# Shaping a minibinder for a Bradyrhizobium repeat protein

The target is a tetratricopeptide repeat protein from Bradyrhizobium, or possibly one domain of it. The site of interest spans several helices and their neighboring loops, with a mix of aromatic, aliphatic and charged side chains.

Target sequence: MAAHEYLMGRAAETEGHILEALRLSPRDIVAHVWMHYVGAAKMLLGADAEAAGWLRRSIEANRNFSLAHFWLASALGLLGALDEARTAAKAGLALDPDFTIRRVRSTRRGNHPKVLAGRARLCEGLRMAGVPEG

The binder is a helical protein of 80 residues, which at the outset has no reliably predicted position on the target.

Starting sequence: SKERLEKEYEINDKVLEAIASAAPLFAEIAVRGYLSDEEYEALQKEVDEKGLSEEEADELFLEVLKEKSRENIKKKVESQ

Structure prediction before any mutation:
Amino acid sequence: MAAHEYLMGRAAETEGHILEALRLSPRDIVAHVWMHYVGAAKMLLGADAEAAGWLRRSIEANRNFSLAHFWLASALGLLGALDEARTAAKAGLALDPDFTIRRVRSTRRGNHPKVLAGRARLCEGLRMAGVPEG
Amino acid sequence: SKERLEKEYEINDKVLEAIASAAPLFAEIAVRGYLSDEEYEALQKEVDEKGLSEEEADELFLEVLKEKSRENIKKKVESQ
């Protein structure tokens, strides 16, 4: 199996599992949680525009879920949409004023270079959106 | 309603297991957003003191993520 086909199969499998979960669960009860997780996973895979779409859908389903606002802020920052990113960060901070980039950066596991890079990307987007370093 | 919660918890666990399997360290990054600094430090200490492998630590963070996610589900269901 070519490495390209393996990686594409893993990505399709991941999305398929998430879509199956959304199909099996009533959208209005927990849909925002699954959409948030899909968005976060897409960011870790580097698909920021797709992540922003899922995170907006999460917020539409429940505007009071602060993590969705912060992940959206990060994705928008990485996409260069800085005004929108700042708006999302302010919405998240209104819900969770104590949130900081340090909370995300302070994970100690995952010395693997790709994991460190993925976390660094998330943190950079948050910084671009104006989230406090902490 | 107890019956509904049990079904939602089962779906929750299966979804999170699938995502964590496909996106390494997803659980650690996701759970960090739910925990206070004190809660997170306690988990870091447990990993260190027990000498957990990376896979064992991933499982620990996944179980914590399941618990926090289930708390959100319970609040949502009970608010109906």

All structures and binding outcomes here are computed rather than measured. Each design adds mutations to the baseline, the best sequence so far, and is compared with it.

## L16→Y + E28→K + K76→F

With these mutations applied, predicted binding to the target is reduced. They put aromatic rings on binder helices 1 and 4 and reverse a charge on helix 2. Neither sequence docks convincingly, so contacts cannot explain the decline. The starting sequence remains the baseline.

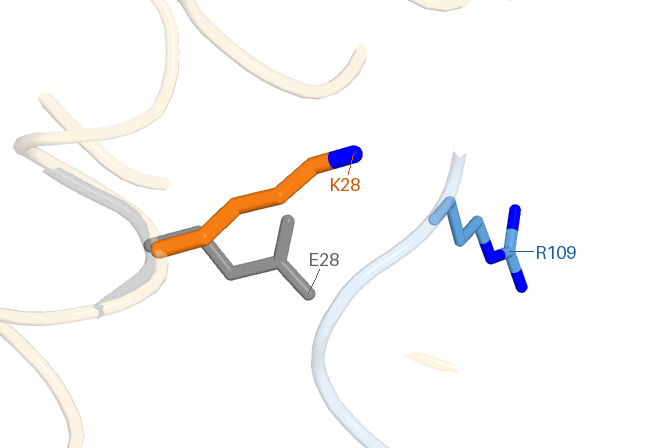
E28→K near target R109, with the old binder laid onto the new pose (old side chain gray, new one orange, target residues blue). The close-ups each come from a single predicted structure, whose polar contacts are dashed; the text counts only contacts that most of the models share.

## I11→Y + F26→L

This variant is predicted to roughly preserve affinity. Binder helix 1 gains a ring and helix 2 loses one, but the binder still has no settled position, so the tie says little about either residue. Neither mutation is kept.

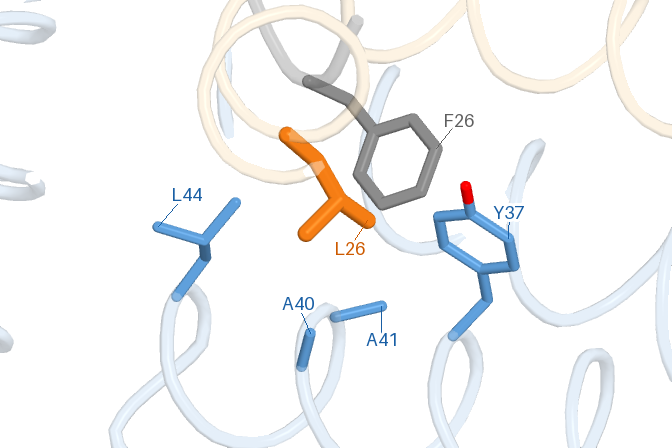
F26→L beside target Y37, A40, A41 and L44.

## R4→I + G33→Y + I73→Y

The computed call on this trio is worse. Binder helix 1 loses a positive charge, while helices 2 and 4 each take a bulky tyrosine. With placement still uncertain, the cause is unclear, and the baseline stands.

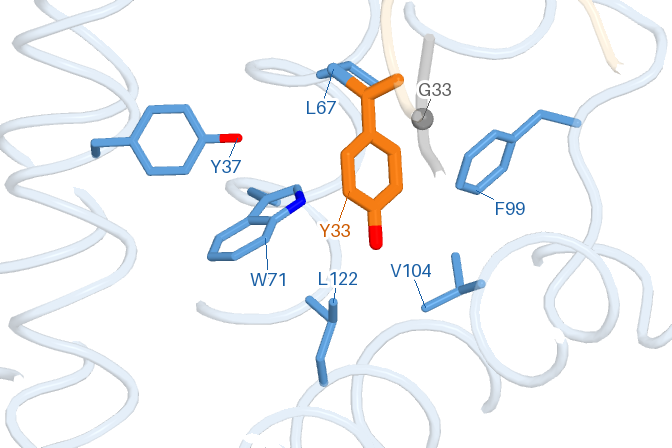
G33→Y among target Y37, L67, W71 and V104.

## E8→L + L25→G

E8→L + L25→G is likely a large improvement. The binder now adopts a well-defined pose. Its L8, on helix 1, rests against target W34, while G25, in a loop, only grazes target R109.

Leucine suits a tryptophan's broad nonpolar face better than glutamate does, and glycine may give the loop room or flexibility to settle. Either could account for the gain, and both enter the new baseline.

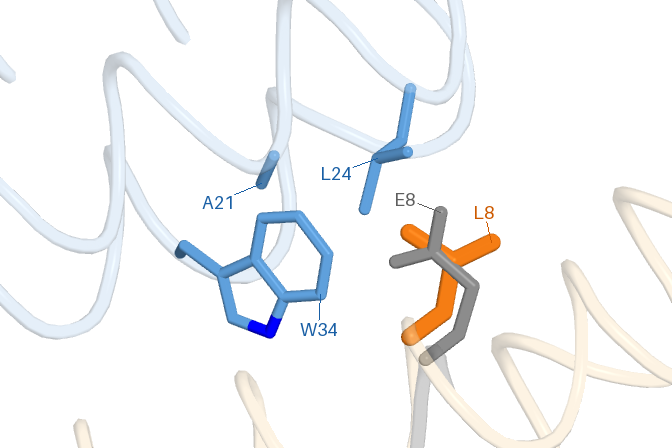
E8→L near target A21, L24 and W34, with the old binder laid onto the new pose.

## Y34→R + Y40→R

This pair likely disfavors complex formation, and strongly. In the baseline, binder Y34 on helix 2 hydrogen-bonds to target Y37, and binder Y40 on helix 3 brushes target T107. With the arginines, the defined pose disappears. The lost hydrogen bond and added positive charge near an arginine-rich target loop are both plausible causes. The tyrosines stay.

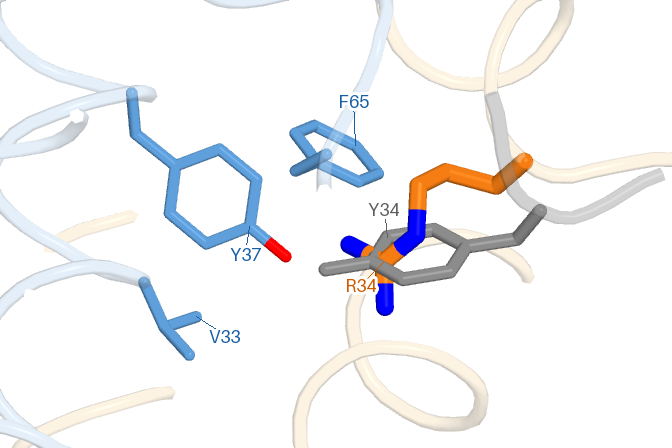
Y34→R near target V33, Y37 and F65, with the variant laid onto the earlier pose.

## L5→K + Y34→F + L65→S

Against this target, the combination is a probable major impairment. Binder F34 packs against target H36, Y37 and F65, but lacks the hydroxyl for the hydrogen bond to Y37. On binder helix 4, the small S65 gives up leucine's contact with that same tyrosine. Binder position 5 has no lasting contact either way.

Binder F26 also loses touch with target Y37, suggesting a general loosening around this ring. The baseline is unchanged.

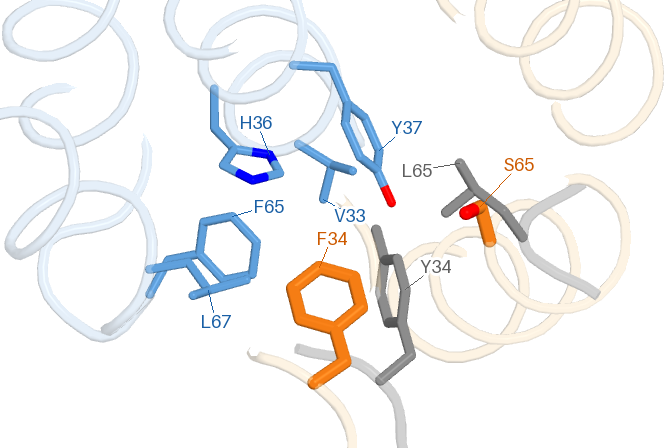
Y34→F and L65→S around target H36, Y37 and F65.

## A22→D + E28→F + Q44→E

With these mutations applied, binding is predicted to be about maintained. Binder position 22 lies against target R10 as either alanine or aspartate. On helix 2, F28 still touches target R109 but loses glutamate's hydrogen bonds to the backbone of target R108 and R109. On helix 3, E44 gains a salt bridge to R109. Gains and losses may cancel, and nothing is carried forward.

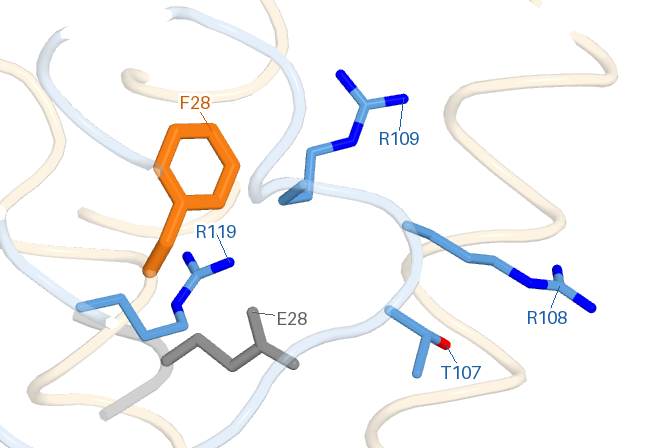
E28→F beside target T107, R108, R109 and R119.

## A22→N + S69→V

This variant is predicted to lower affinity sharply. Binder N22, on helix 1, keeps its contact with target R10 and adds a hydrogen bond to its backbone. On helix 4, S69 both packs against and hydrogen-bonds to target Y37, whereas V69 hardly reaches it. That loss looks the likelier cause, though this pair alone cannot settle it. Neither mutation stays.

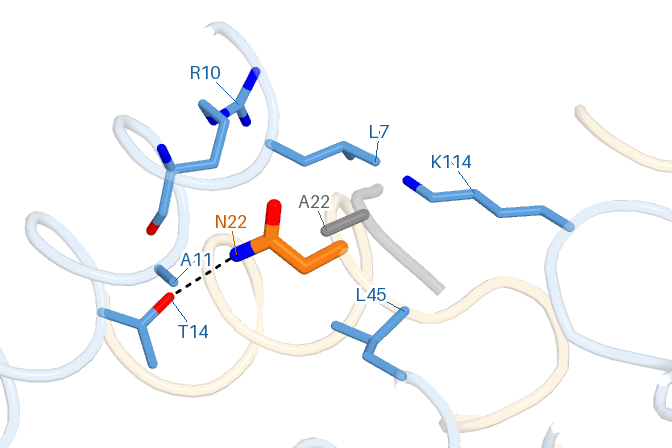
A22→N near target L7, R10, A11 and T14.

## S69→V

For S69→V alone, the computed call is far worse. Valine packs against target Y37 here, but its side chain cannot hydrogen-bond, and nearby binder I73 loses contact with target W34. This mutation is enough to cause a large drop without A22→N. The position appears to need serine's small size, its hydroxyl or both, and S69 is retained.

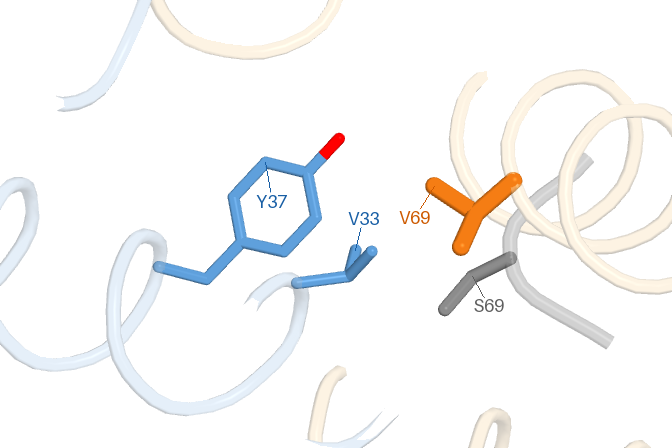
S69→V beside target V33 and Y37.

## N72→L

N72→L is likely a big step forward. On binder helix 4, asparagine only skims target V33, while leucine nestles against both V33 and F65. Elsewhere, binder A23 gains contact with target A41.

The gain belongs to this one mutation, probably because a hydrocarbon side chain covers the nonpolar patch better than a polar amide does. L72 joins the baseline.

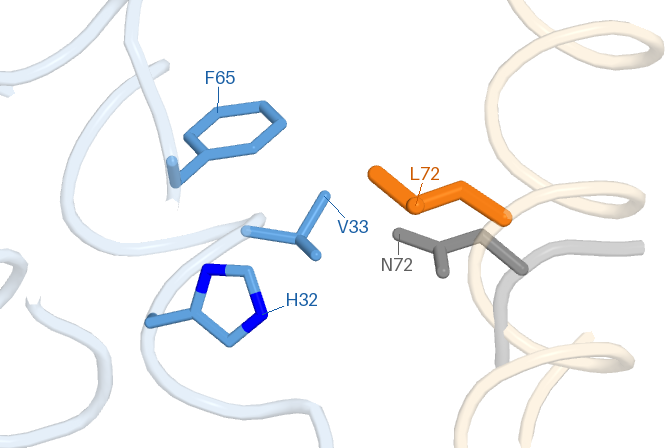
N72→L beside target H32, V33 and F65.

## I11→K + Y34→F + L72→N

These mutations are expected to strongly disfavor complex formation. Binder K11 keeps isoleucine's contact with target W34, adding a hydrogen bond to target S25 and a salt bridge to target D28. However, binder F34 loses the hydrogen bond to target Y37, and N72 makes only glancing contact with target V33 and F65. Undoing the leucine's gain probably explains at least part of the drop. The baseline holds.

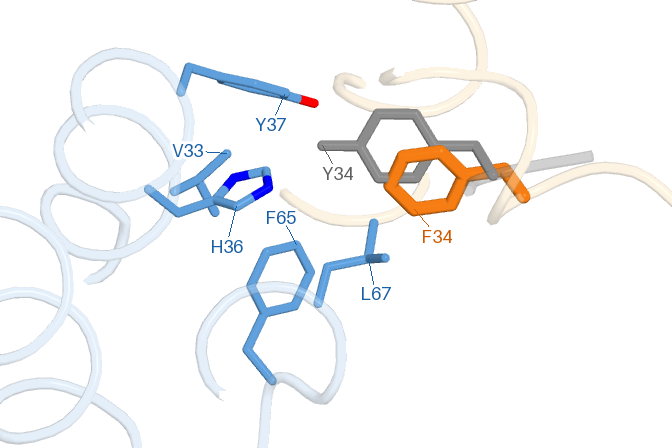
Y34→F among target Y37, F65 and L67.

## R4→E + R32→E + K76→L

With these mutations applied, predicted binding is enhanced. On binder helix 2, R32 sits close to the like charges of target R102 and R103. Its replacement, E32, forms a salt bridge with target R119 and a backbone hydrogen bond with target R105. On helix 4, L76 packs against target V30 and H32, which lysine only brushes. Binder position 4 loses a faint contact with target I29.

The pose also shifts, bringing binder E28 to target N111 and V115. Better charge matching and nonpolar packing may both contribute, and all three mutations pass into the baseline.

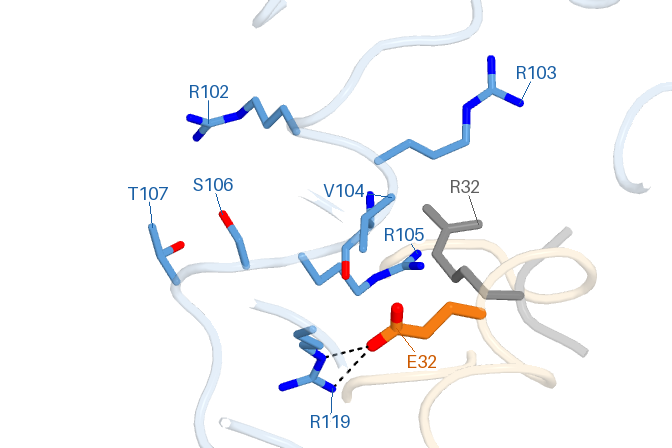
R32→E near target R102, R103, R105 and R119.

## A18→S + E28→F

This variant is predicted to lower affinity. On helix 1, S18 trades packing against target T14 for a backbone hydrogen bond. Binder F28 keeps contact with target V115 but forfeits glutamate's hydrogen bonds to target N111 and its salt bridge to target R119.

E28→F appears in an earlier neutral design, but with other partners and a different pose, so its cost may depend on context. Both mutations are dropped.

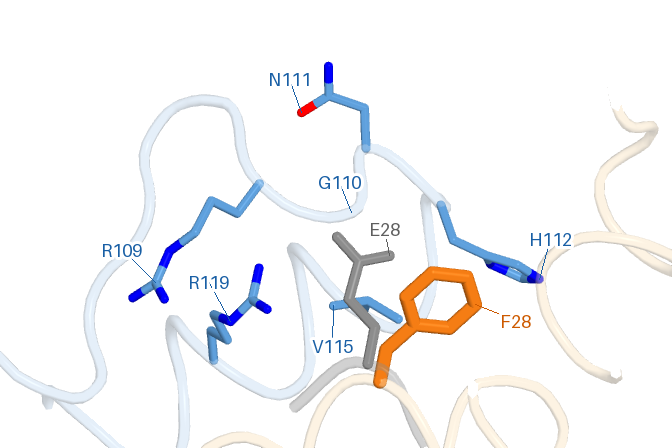
E28→F beside target N111, V115 and R119.

## V77→I

V77→I is likely a wash. Near the end of binder helix 4, isoleucine keeps valine's contact with target I29 and also reaches target V30. Meanwhile, binder L8 and L76 lose contact with V30, so the extra carbon may simply redistribute packing. V77 stays.

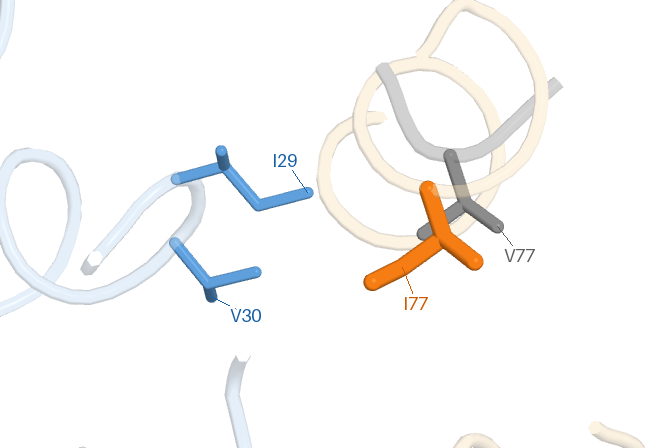
V77→I beside target I29 and V30.

## G25→L + Q44→E + L76→K

This set likely disfavors complex formation by a wide margin. Binder L25 presses against target L44, V115 and G118, where glycine only grazes V115. Binder E44 exchanges a hydrogen bond to target N111 for one to the backbone of target R108, and binder E28 also loses contacts with N111. Binder K76 still lies against target V30 and H32, but brings a charge there.

The bulkier loop may displace its neighbors, though no mutation is isolated here. None is kept.

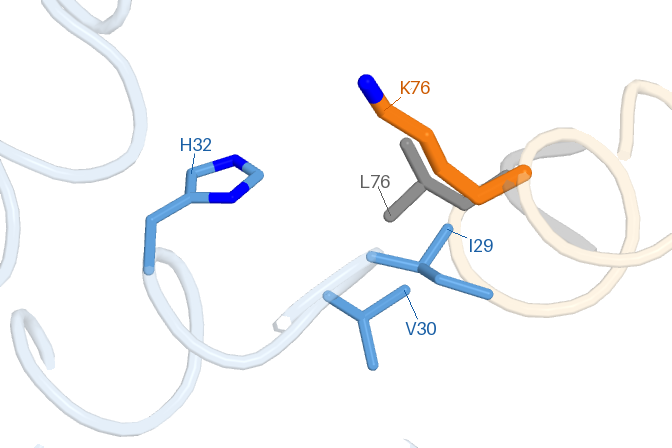
L76→K near target I29, V30 and H32, with the old binder laid onto the new pose.

## F26→P + E54→K + L72→I

On this target, the trio is a probable severe impairment. Binder F26 packs against target Y37, A41 and L44. Proline loses those contacts and may distort helix 2. Binder I72 only skims target V33 and Y37, giving up leucine's fit against V33 and F65. Binder position 54 stays at the fringe near target H112.

The pose shifts, plausibly because nonpolar packing weakens in both places, and the baseline stands.

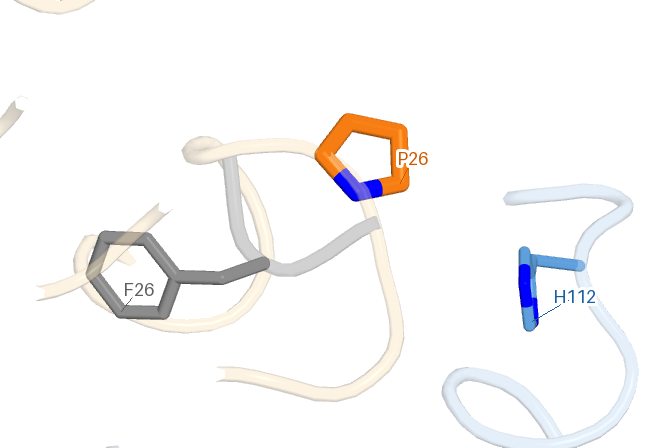
F26→P with target H112, the old binder laid onto the new pose.

## K14→Q + Y34→M + D37→A

These mutations likely disfavor complex formation. Binder Q14, on helix 1, gains contact with target H17. But binder M34 loses tyrosine's hydrogen bond and only lightly touches target Y37 and L67. On binder helix 3, A37 gives up aspartate's salt bridges to target R105 and R108. Either loss could outweigh the new contact, and the design is set aside.

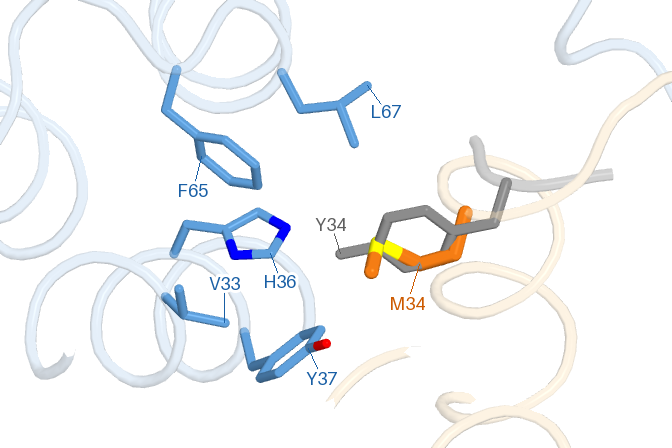
Y34→M among target Y37, F65 and L67.

## What this target wants from a binder

The best design overall carries R4→E + E8→L + L25→G + R32→E + N72→L + K76→L. It has a confidently modelled interface and is predicted to bind far better than the start.

Final sequence: SKEELEKLYEINDKVLEAIASAAPGFAEIAVEGYLSDEEYEALQKEVDEKGLSEEEADELFLEVLKEKSRELIKKLVESQ

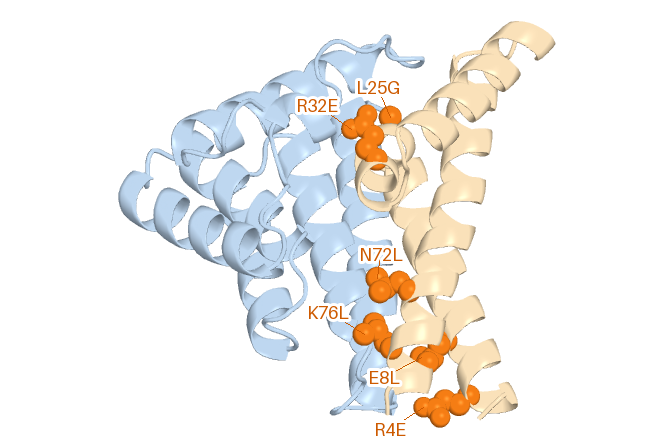
The final complex, with the target pale blue, the binder pale orange and side chains that differ from the start as orange spheres.

The predictions favor surrounding target Y37 with both packing and hydrogen bonds. Binder L16, I19, F26 and L65 supply nonpolar surface, while Y34 and S69 supply hydroxyls. The evidence is most direct for S69. Every design replacing Y34 also fares worse, though always with other mutations present.

They also favor aliphatic side chains over the target's nonpolar patches. Binder L72 against target V33 and F65 is the clearest case. Binder L8, I73 and L76 gather around target V30, and binder I11 and V15 cover target W34.

Near target R105, R108, R109 and R119, the preferred binder surface is acidic, with salt bridges from E28, E32, D37, E41 and D48. Glycine at binder position 25 appears to suit the loop leading into helix 2.

The predictions argue against placing positive charge opposite those arginines, removing the hydroxyls that meet target Y37, or giving up the packing at binder positions 26 and 72. An added contact elsewhere seldom seems to repay such losses.